# Designing a minibinder against a Fin family protein

This site poses a mixed chemical problem: its aromatic and aliphatic side chains lie among many acidic ones, so a binder has to cover nonpolar surface while accommodating the charged groups around it. The target is an anti-sigma-F factor Fin family protein from Selenomonadales, possibly a single domain of it, and the binder is a helical miniprotein of 78 residues. Every structure and effect described here is predicted, and none rests on a binding measurement.

Target sequence: MKIFYTCDYCGQAIDTIEVDQVDEARFGFDCLTAEERETLIRVDSLTNTMFVQSLCDACIERLGLDDGDLPAARHIWPVH

Starting binder: QNRKEKLIRLFKRFMKLIMKLAKRIKKSGGKDKEAEKEKRIYILQLRLLIRLMLKNGMREELKEMLKEFGRNLRKIIQ

Predicted structure:
Amino acid sequence: MKIFYTCDYCGQAIDTIEVDQVDEARFGFDCLTAEERETLIRVDSLTNTMFVQSLCDACIERLGLDDGDLPAARHIWPVH
Amino acid sequence: QNRKEKLIRLFKRFMKLIMKLAKRIKKSGGKDKEAEKEKRIYILQLRLLIRLMLKNGMREELKEMLKEFGRNLRKIIQ
Repeated sequence: MKIFYTCDYCGQAIDTIEVDQVDEARFGFDCLTAEERETLIRVDSLTNTMFVQSLCDACIERLGLDDGDLPAARHIWPVH
Repeated sequence: QNRKEKLIRLFKRFMKLIMKLAKRIKKSGGKDKEAEKEKRIYILQLRLLIRLMLKNGMREELKEMLKEFGRNLRKIIQ
């Protein structure tokens, strides 16, 4: 299954990953309310693709959450 | 509330997993590709948790946890 992460604030693509299956406990989806799941997660079973609304580094910085101590983005985790 | 505590626990769990994997990758000299993939997944989920915590009015808690995480992760990477 492909998983596309996009930013809910600015709409920018964050990342795309591919996994054999989505384990809700491993991914932390079991902590979401039904409303949050419906709002933040969309599954297209025809293409076996999941879309997740998240938050990109630019918006994290813009919101003042990164006081300069977080490794930024691709800056935060310099692994590709 | 129970909701805020649950989110904090989950955030801390992912922080610990990310730091553990970062140490594994460093020890392998960047050769542990499975650990890199797992770390990438947990980082993406951590961003989702940041989004959720903001919606739940947890900005100050989030700033504290991110500051600690950044300090610890920087030590591992460097």

The binder's second helix runs across the target's strand residues Tyr5, Asp15, Ile17 and Ser54. Its first helix lies by target Gly28 and Cys31, and its third by target Leu65 and Leu70. Each round mutates the reference, meaning the best design so far, and is compared with it.

## Round 1: L54K

L54K leaves predicted binding unchanged. Leu54, in the binder's second helix, rests against target Leu65. Lysine keeps that contact and also reaches target Leu63, so its methylene chain can probably stand in for leucine. The starting design remains the reference.

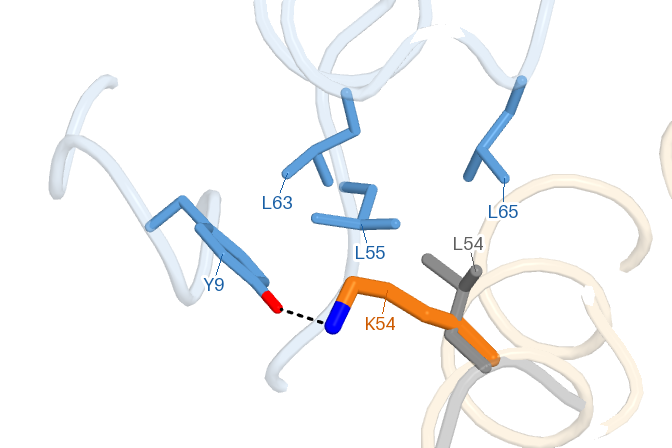
L54K near target Leu63 and Leu65, with the old side chain in gray, the new one in orange and target residues in blue. Throughout, dashed lines are the polar contacts of just the one model drawn; the text goes by what most predictions agree on, which may be fewer bonds.

## Round 2: R3K

R3K is computed to be neutral. In the binder's first helix, Arg3 forms a salt bridge with target Glu36 and a hydrogen bond to the backbone of target Cys31. Lysine retains only the salt bridge, which suggests that the hydrogen bond adds little. Arg3 stays.

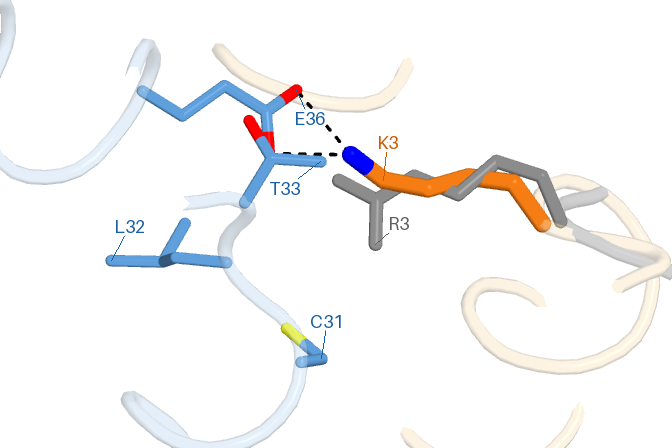
R3K beside target Cys31 and Glu36.

## Round 3: R47K

R47K brings a predicted gain. Either side chain at this second-helix position pairs with target Asp57, but lysine also lies against target Ile60 and Trp77. Its slimmer end may let the chain settle onto these nonpolar groups without giving up the charge pair. Packing shifts elsewhere too, with binder Gln45 now meeting target Phe29. Lys47 enters the reference.

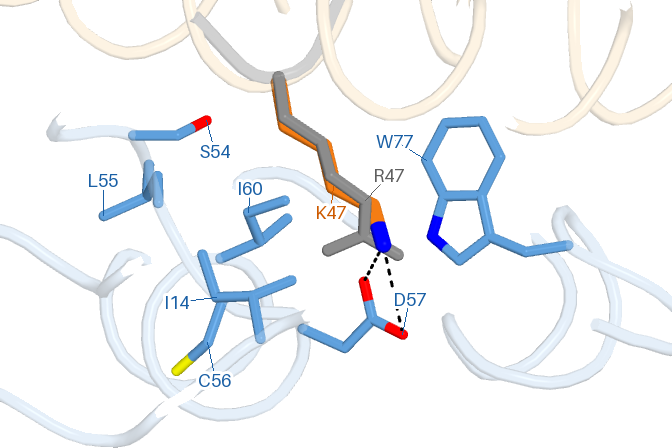
R47K among target Asp57, Ile60 and Trp77.

## Round 4: I41V

With I41V, predicted binding is about the same. Valine, one carbon smaller, touches target Ile17 and Phe27 from the second helix just as isoleucine does. Either branched hydrophobic residue seems adequate for this patch, and the reference keeps Ile41.

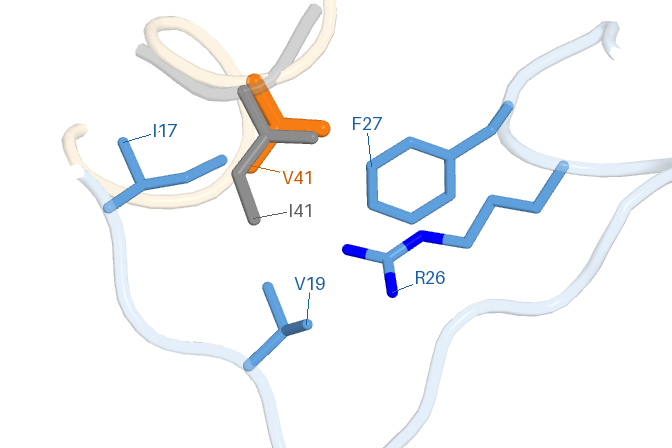
I41V next to target Ile17 and Phe27.

## Round 5: R40K + Q45R

R40K + Q45R is disfavored by the calculation. Both lie in the second helix, where Lys40 preserves the salt bridge to target Asp15. Binder Gln45 hydrogen bonds to target Tyr5 and the Phe27 backbone while nestling against Tyr5, Phe27 and Phe29. Arginine turns toward the backbone of target Ala25 and Arg26, leaving Tyr5 and Phe29, and binder Arg13 loses its hydrogen bond to the Ala25 backbone.

The loss of glutamine's fit among the aromatic rings is a plausible cause, although the pair cannot be separated here. Neither mutation is kept.

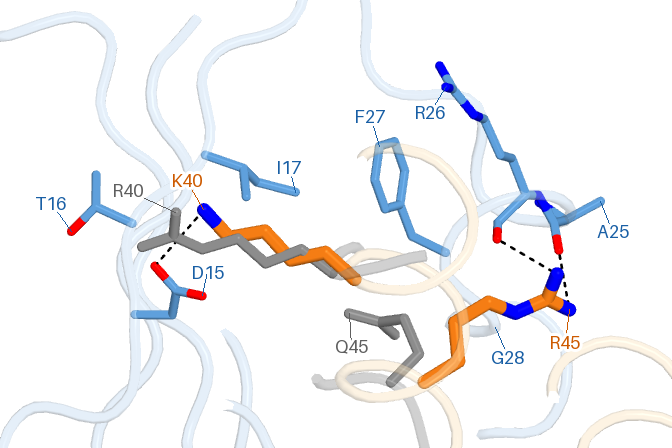
R40K + Q45R with target Asp15, Ala25, Arg26 and Phe27.

## Round 6: R40K + R51E

R40K + R51E makes no clear difference to predicted binding. Binder Lys40 again pairs with target Asp15, and it also touches target Ile17. Further along the helix, Glu51 trades arginine's salt bridge with target Asp8 for a close approach of like charges, and loses contact with target Leu40 and Ser54.

Tolerance of this reversal suggests that the original salt bridge is worth little, unless Lys40 compensates. The reference is unchanged.

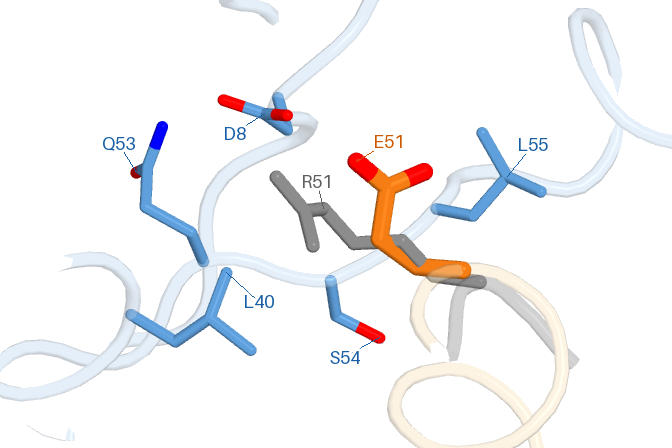
R51E, from R40K + R51E, near target Asp8, Leu40 and Ser54.

## Round 7: R51H

R51H is predicted to improve binding. Histidine replaces the salt bridge to target Asp8 with a hydrogen bond, keeps the contact with target Ser54, and exchanges target Leu40 for Tyr9 and Leu55. Nearby, binder Leu48 gains contacts with target Val52 and Ser54, and binder Asn56 bonds to target Glu36.

A compact polar ring may fit this partly acidic, partly nonpolar spot better than a long cation does. His51 is carried forward.

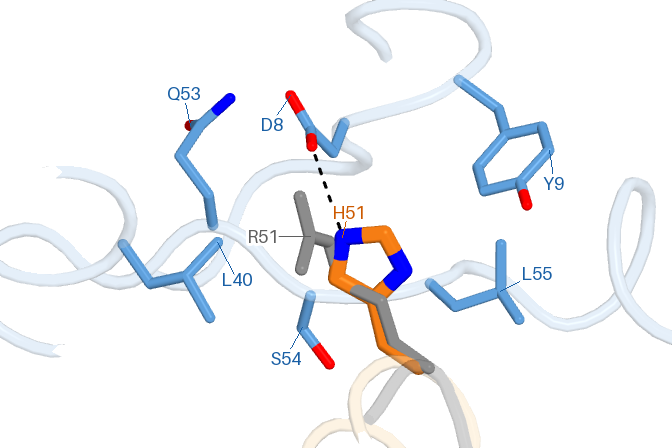
R51H among target Asp8, Tyr9, Ser54 and Leu55.

## Round 8: Q45M + K63Q

For Q45M + K63Q, predicted binding is reduced. Methionine cannot reproduce binder Gln45's hydrogen bonds, and it lies against target Arg26 and Phe27, away from Tyr5 and Phe29. The bond from binder Arg13 to target Ala25 also disappears. In the third helix, Gln63 keeps lysine's contact with target Leu65 and adds a hydrogen bond to the target Gly64 backbone.

The resemblance to round 5 points toward a need for glutamine's amide at position 45, though neither round isolates it. Both mutations are dropped.

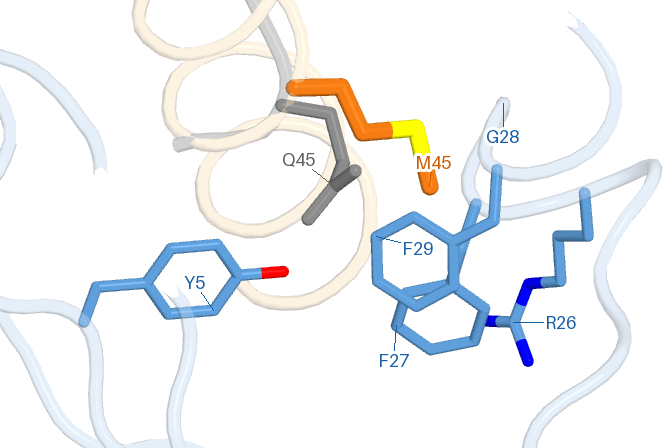
Q45M, from Q45M + K63Q, by target Tyr5, Arg26, Phe27 and Phe29.

## Round 9: Y42M + L73F

The calculation is indifferent to Y42M + L73F. Position 42, in the second helix, only grazes target Arg26 as either tyrosine or methionine. In the third helix, Phe73 touches target Pro78 where leucine touches Ile76, apparently an even exchange of nonpolar contacts. The reference stands.

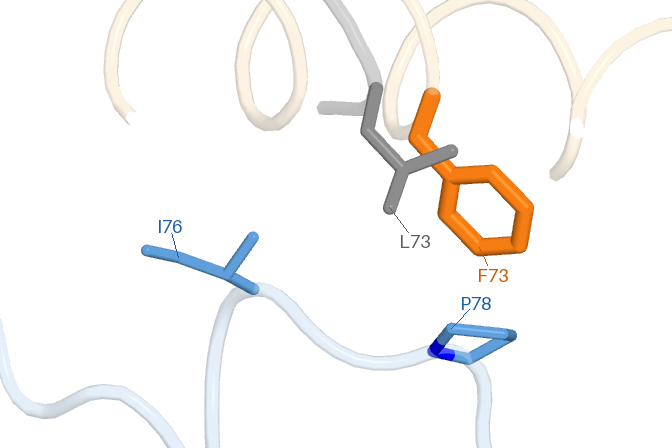
L73F, from Y42M + L73F, beside target Ile76 and Pro78.

## Round 10: H51N

H51N has no appreciable effect on predicted binding. Asparagine keeps the hydrogen bond to target Asp8 and adds one to the target Gln53 backbone, but no longer reaches target Tyr9 or Leu55. Binder Lys55 also pairs with Asp8. The added polar contacts may offset the lost packing, so a ring does not appear essential. His51 is retained.

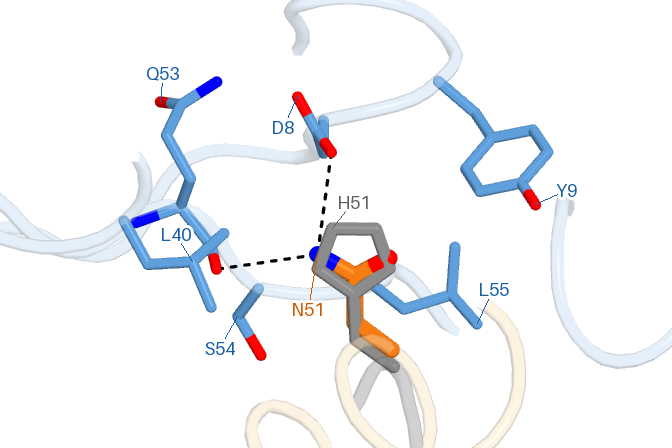
H51N with target Asp8, Tyr9, Gln53 and Leu55.

## Round 11: N56Y + K63R

N56Y + K63R is computed to be favorable. At the end of the second helix, Tyr56 hydrogen bonds to target Glu36 as asparagine does, and also rests against that residue. Binder Arg63 keeps the contact with target Leu65 and adds a hydrogen bond to the target Gly64 backbone.

Each extends an existing interaction, which may explain the gain, but neither can be credited alone. Gln63 makes a Gly64 bond too in the disfavored design of round 8, so that bond is no guarantee. Both mutations join the reference.

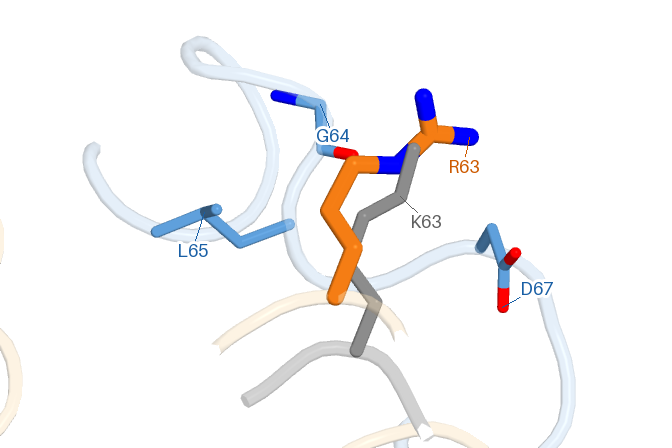
K63R, from N56Y + K63R, near target Gly64 and Leu65.

## Round 12: G70K + I77L

Predicted binding holds level with G70K + I77L. In the third helix, Gly70 only skims target Asp69 and Leu70, whereas lysine reaches target Asp66 to form a salt bridge. Binder Leu77 loses isoleucine's contact with target Ile76. The effects may cancel, or both may be small, and neither mutation is adopted.

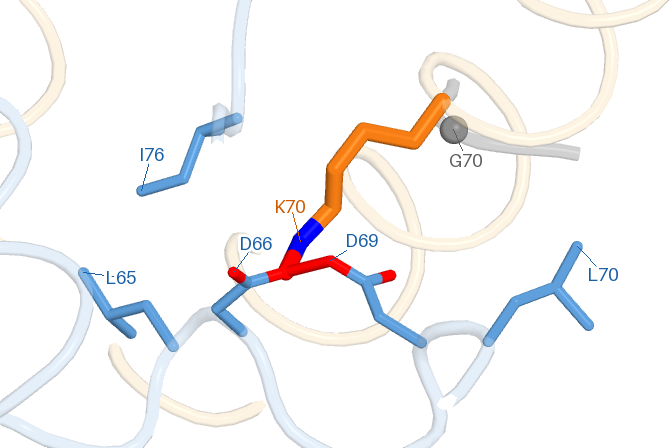
G70K, from G70K + I77L, near target Asp66, Asp69 and Leu70.

## Round 13: G30F

G30F is neither favored nor disfavored by the calculation. This binder loop position makes no lasting contact with the target as either residue, so the added ring presumably has nothing on the target to cover. Gly30 remains.

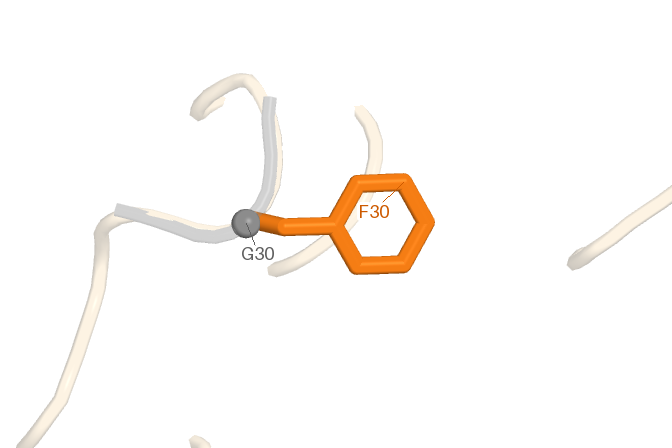
G30F, with no target residue close enough to be drawn.

## Round 14: K37E

K37E results in a predicted loss. Lys37, in the second helix, only brushes target Glu18, and glutamate makes similarly marginal contact with target Ile17 and Arg26. Elsewhere, binder Arg13, Phe14 and Gln45 lose their contacts with target Ala25, Gly28 and Phe29, respectively.

Reversing a charge near an acidic surface may shift the binder against this stretch of the target, though the direct contacts are too slight to establish that. The reference keeps Lys37.

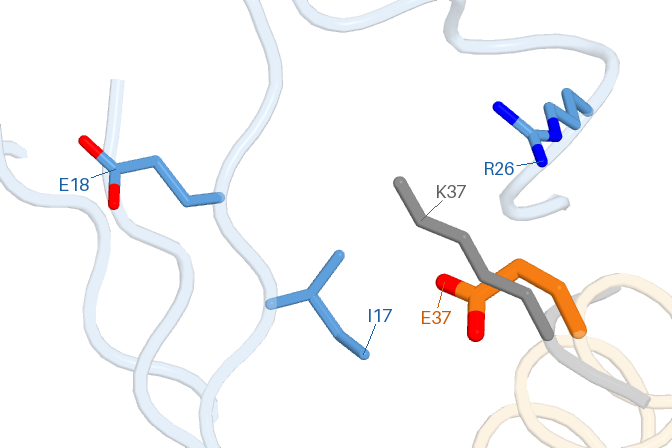
K37E near target Ile17, Glu18 and Arg26.

## Round 15: L10F

L10F is predicted to impair binding. Leucine and phenylalanine both lie against target Cys31 from the first helix, so the contacts do not explain the result. The rigid ring may simply be harder to accommodate. Leu10 stays.

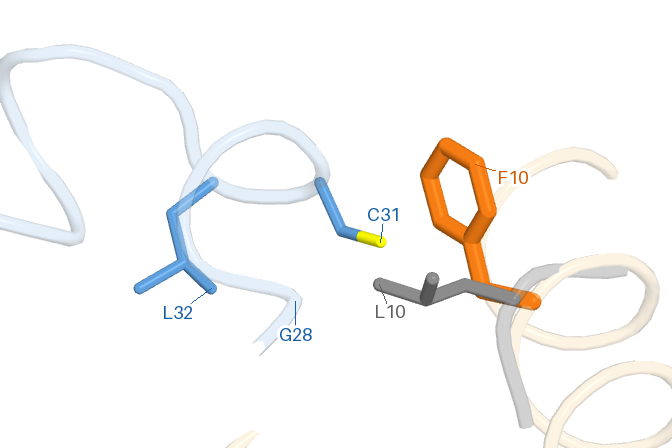
L10F beside target Gly28 and Cys31.

## Round 16: L44I + L62E

L44I + L62E is computed to be strongly unfavorable. Binder Ile44 touches the same target residues as leucine: Tyr5, Asp15 and Ile17. In the third helix, Glu62 gives up leucine's faint contact with target Leu65. Binder Arg13 and Lys47 lose hydrogen bonds to target Ala25 and Ser54, and binder Arg40 leaves target Ile17.

The contacts at the mutated positions hardly account for so large a loss. Isoleucine's branching next to the backbone could disturb the central helix, or glutamate could be poorly suited to a nonpolar setting on an acidic target. The cause is unresolved, and both are discarded.

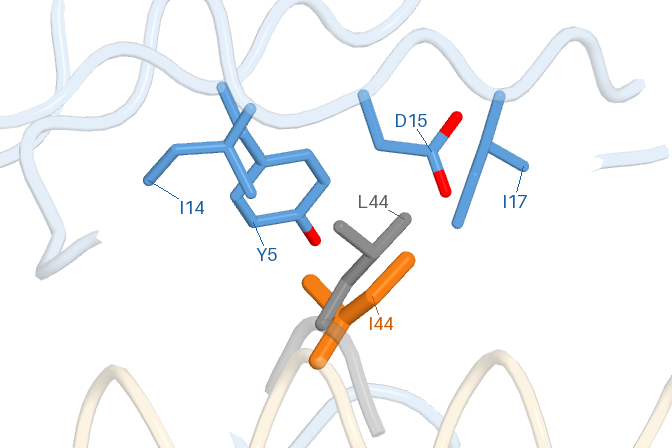
L44I, from L44I + L62E, against target Tyr5, Asp15 and Ile17.

## Round 17: H51W

Predicted binding is reduced by H51W. In this reference, His51 touches target Asp8, Tyr9 and Ser54 without a steady hydrogen bond. Tryptophan keeps those contacts, bonds to Asp8 and reaches target Leu55, while binder Ile77 loses target Ile76.

The added contacts do not explain a loss. Since histidine and asparagine both fare well here, the indole may be too bulky for a comfortable fit. His51 is kept.

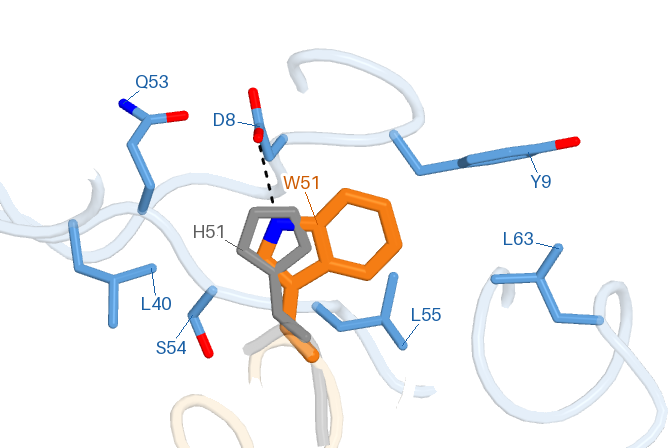
H51W among target Asp8, Tyr9, Ser54 and Leu55.

## The resulting design

The best design overall is the reference from round 11, carrying R47K + R51H + N56Y + K63R. Its predicted binding is greatly improved over the start, and its interface is modelled with confidence.

Final binder: QNRKEKLIRLFKRFMKLIMKLAKRIKKSGGKDKEAEKEKRIYILQLKLLIHLMLKYGMREELREMLKEFGRNLRKIIQ

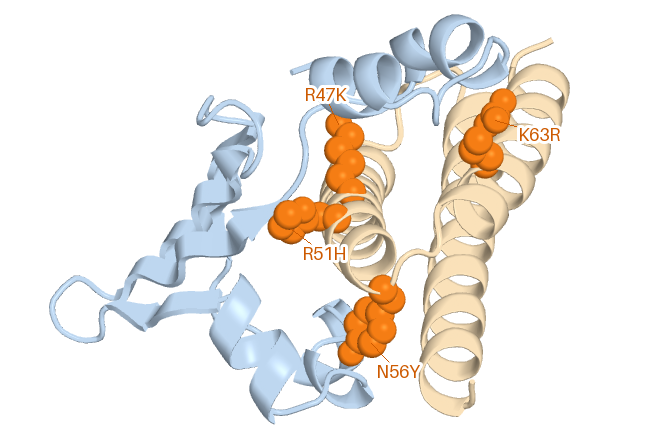
The final complex, with the target in pale blue, the binder in pale orange and side chains that differ from the start as orange spheres.

## What the target wants from a binder

The predictions favor an interface centered on the binder's second helix. Leu44 covers target Tyr5 and Ile17, isoleucine or valine at position 41 meets target Phe27, and Leu48 and Leu52, which were never varied, lie against target Leu40. Gln45 places a hydrogen-bonding amide among the target's aromatic rings.

Around this core, the favored side chains combine polar contact with packing: arginine or probably lysine at 40 for target Asp15, lysine at 47 for target Asp57, and a compact histidine or asparagine at 51 by target Asp8. Tyr56 and Arg63 are favored as a pair, meeting target Glu36 and Gly64. In the first helix, the calculations support leucine at 10 and a basic residue at 3, and several disfavored designs share the loss of binder Arg13's bond to target Ala25.

The predictions argue against large aromatic rings at binder positions 10 and 51 and against glutamate at 37. With less certainty about the individual mutations, they also discourage replacing Gln45, Leu44 or Leu62. An added salt bridge or a longer list of contacts does not by itself mean better predicted binding.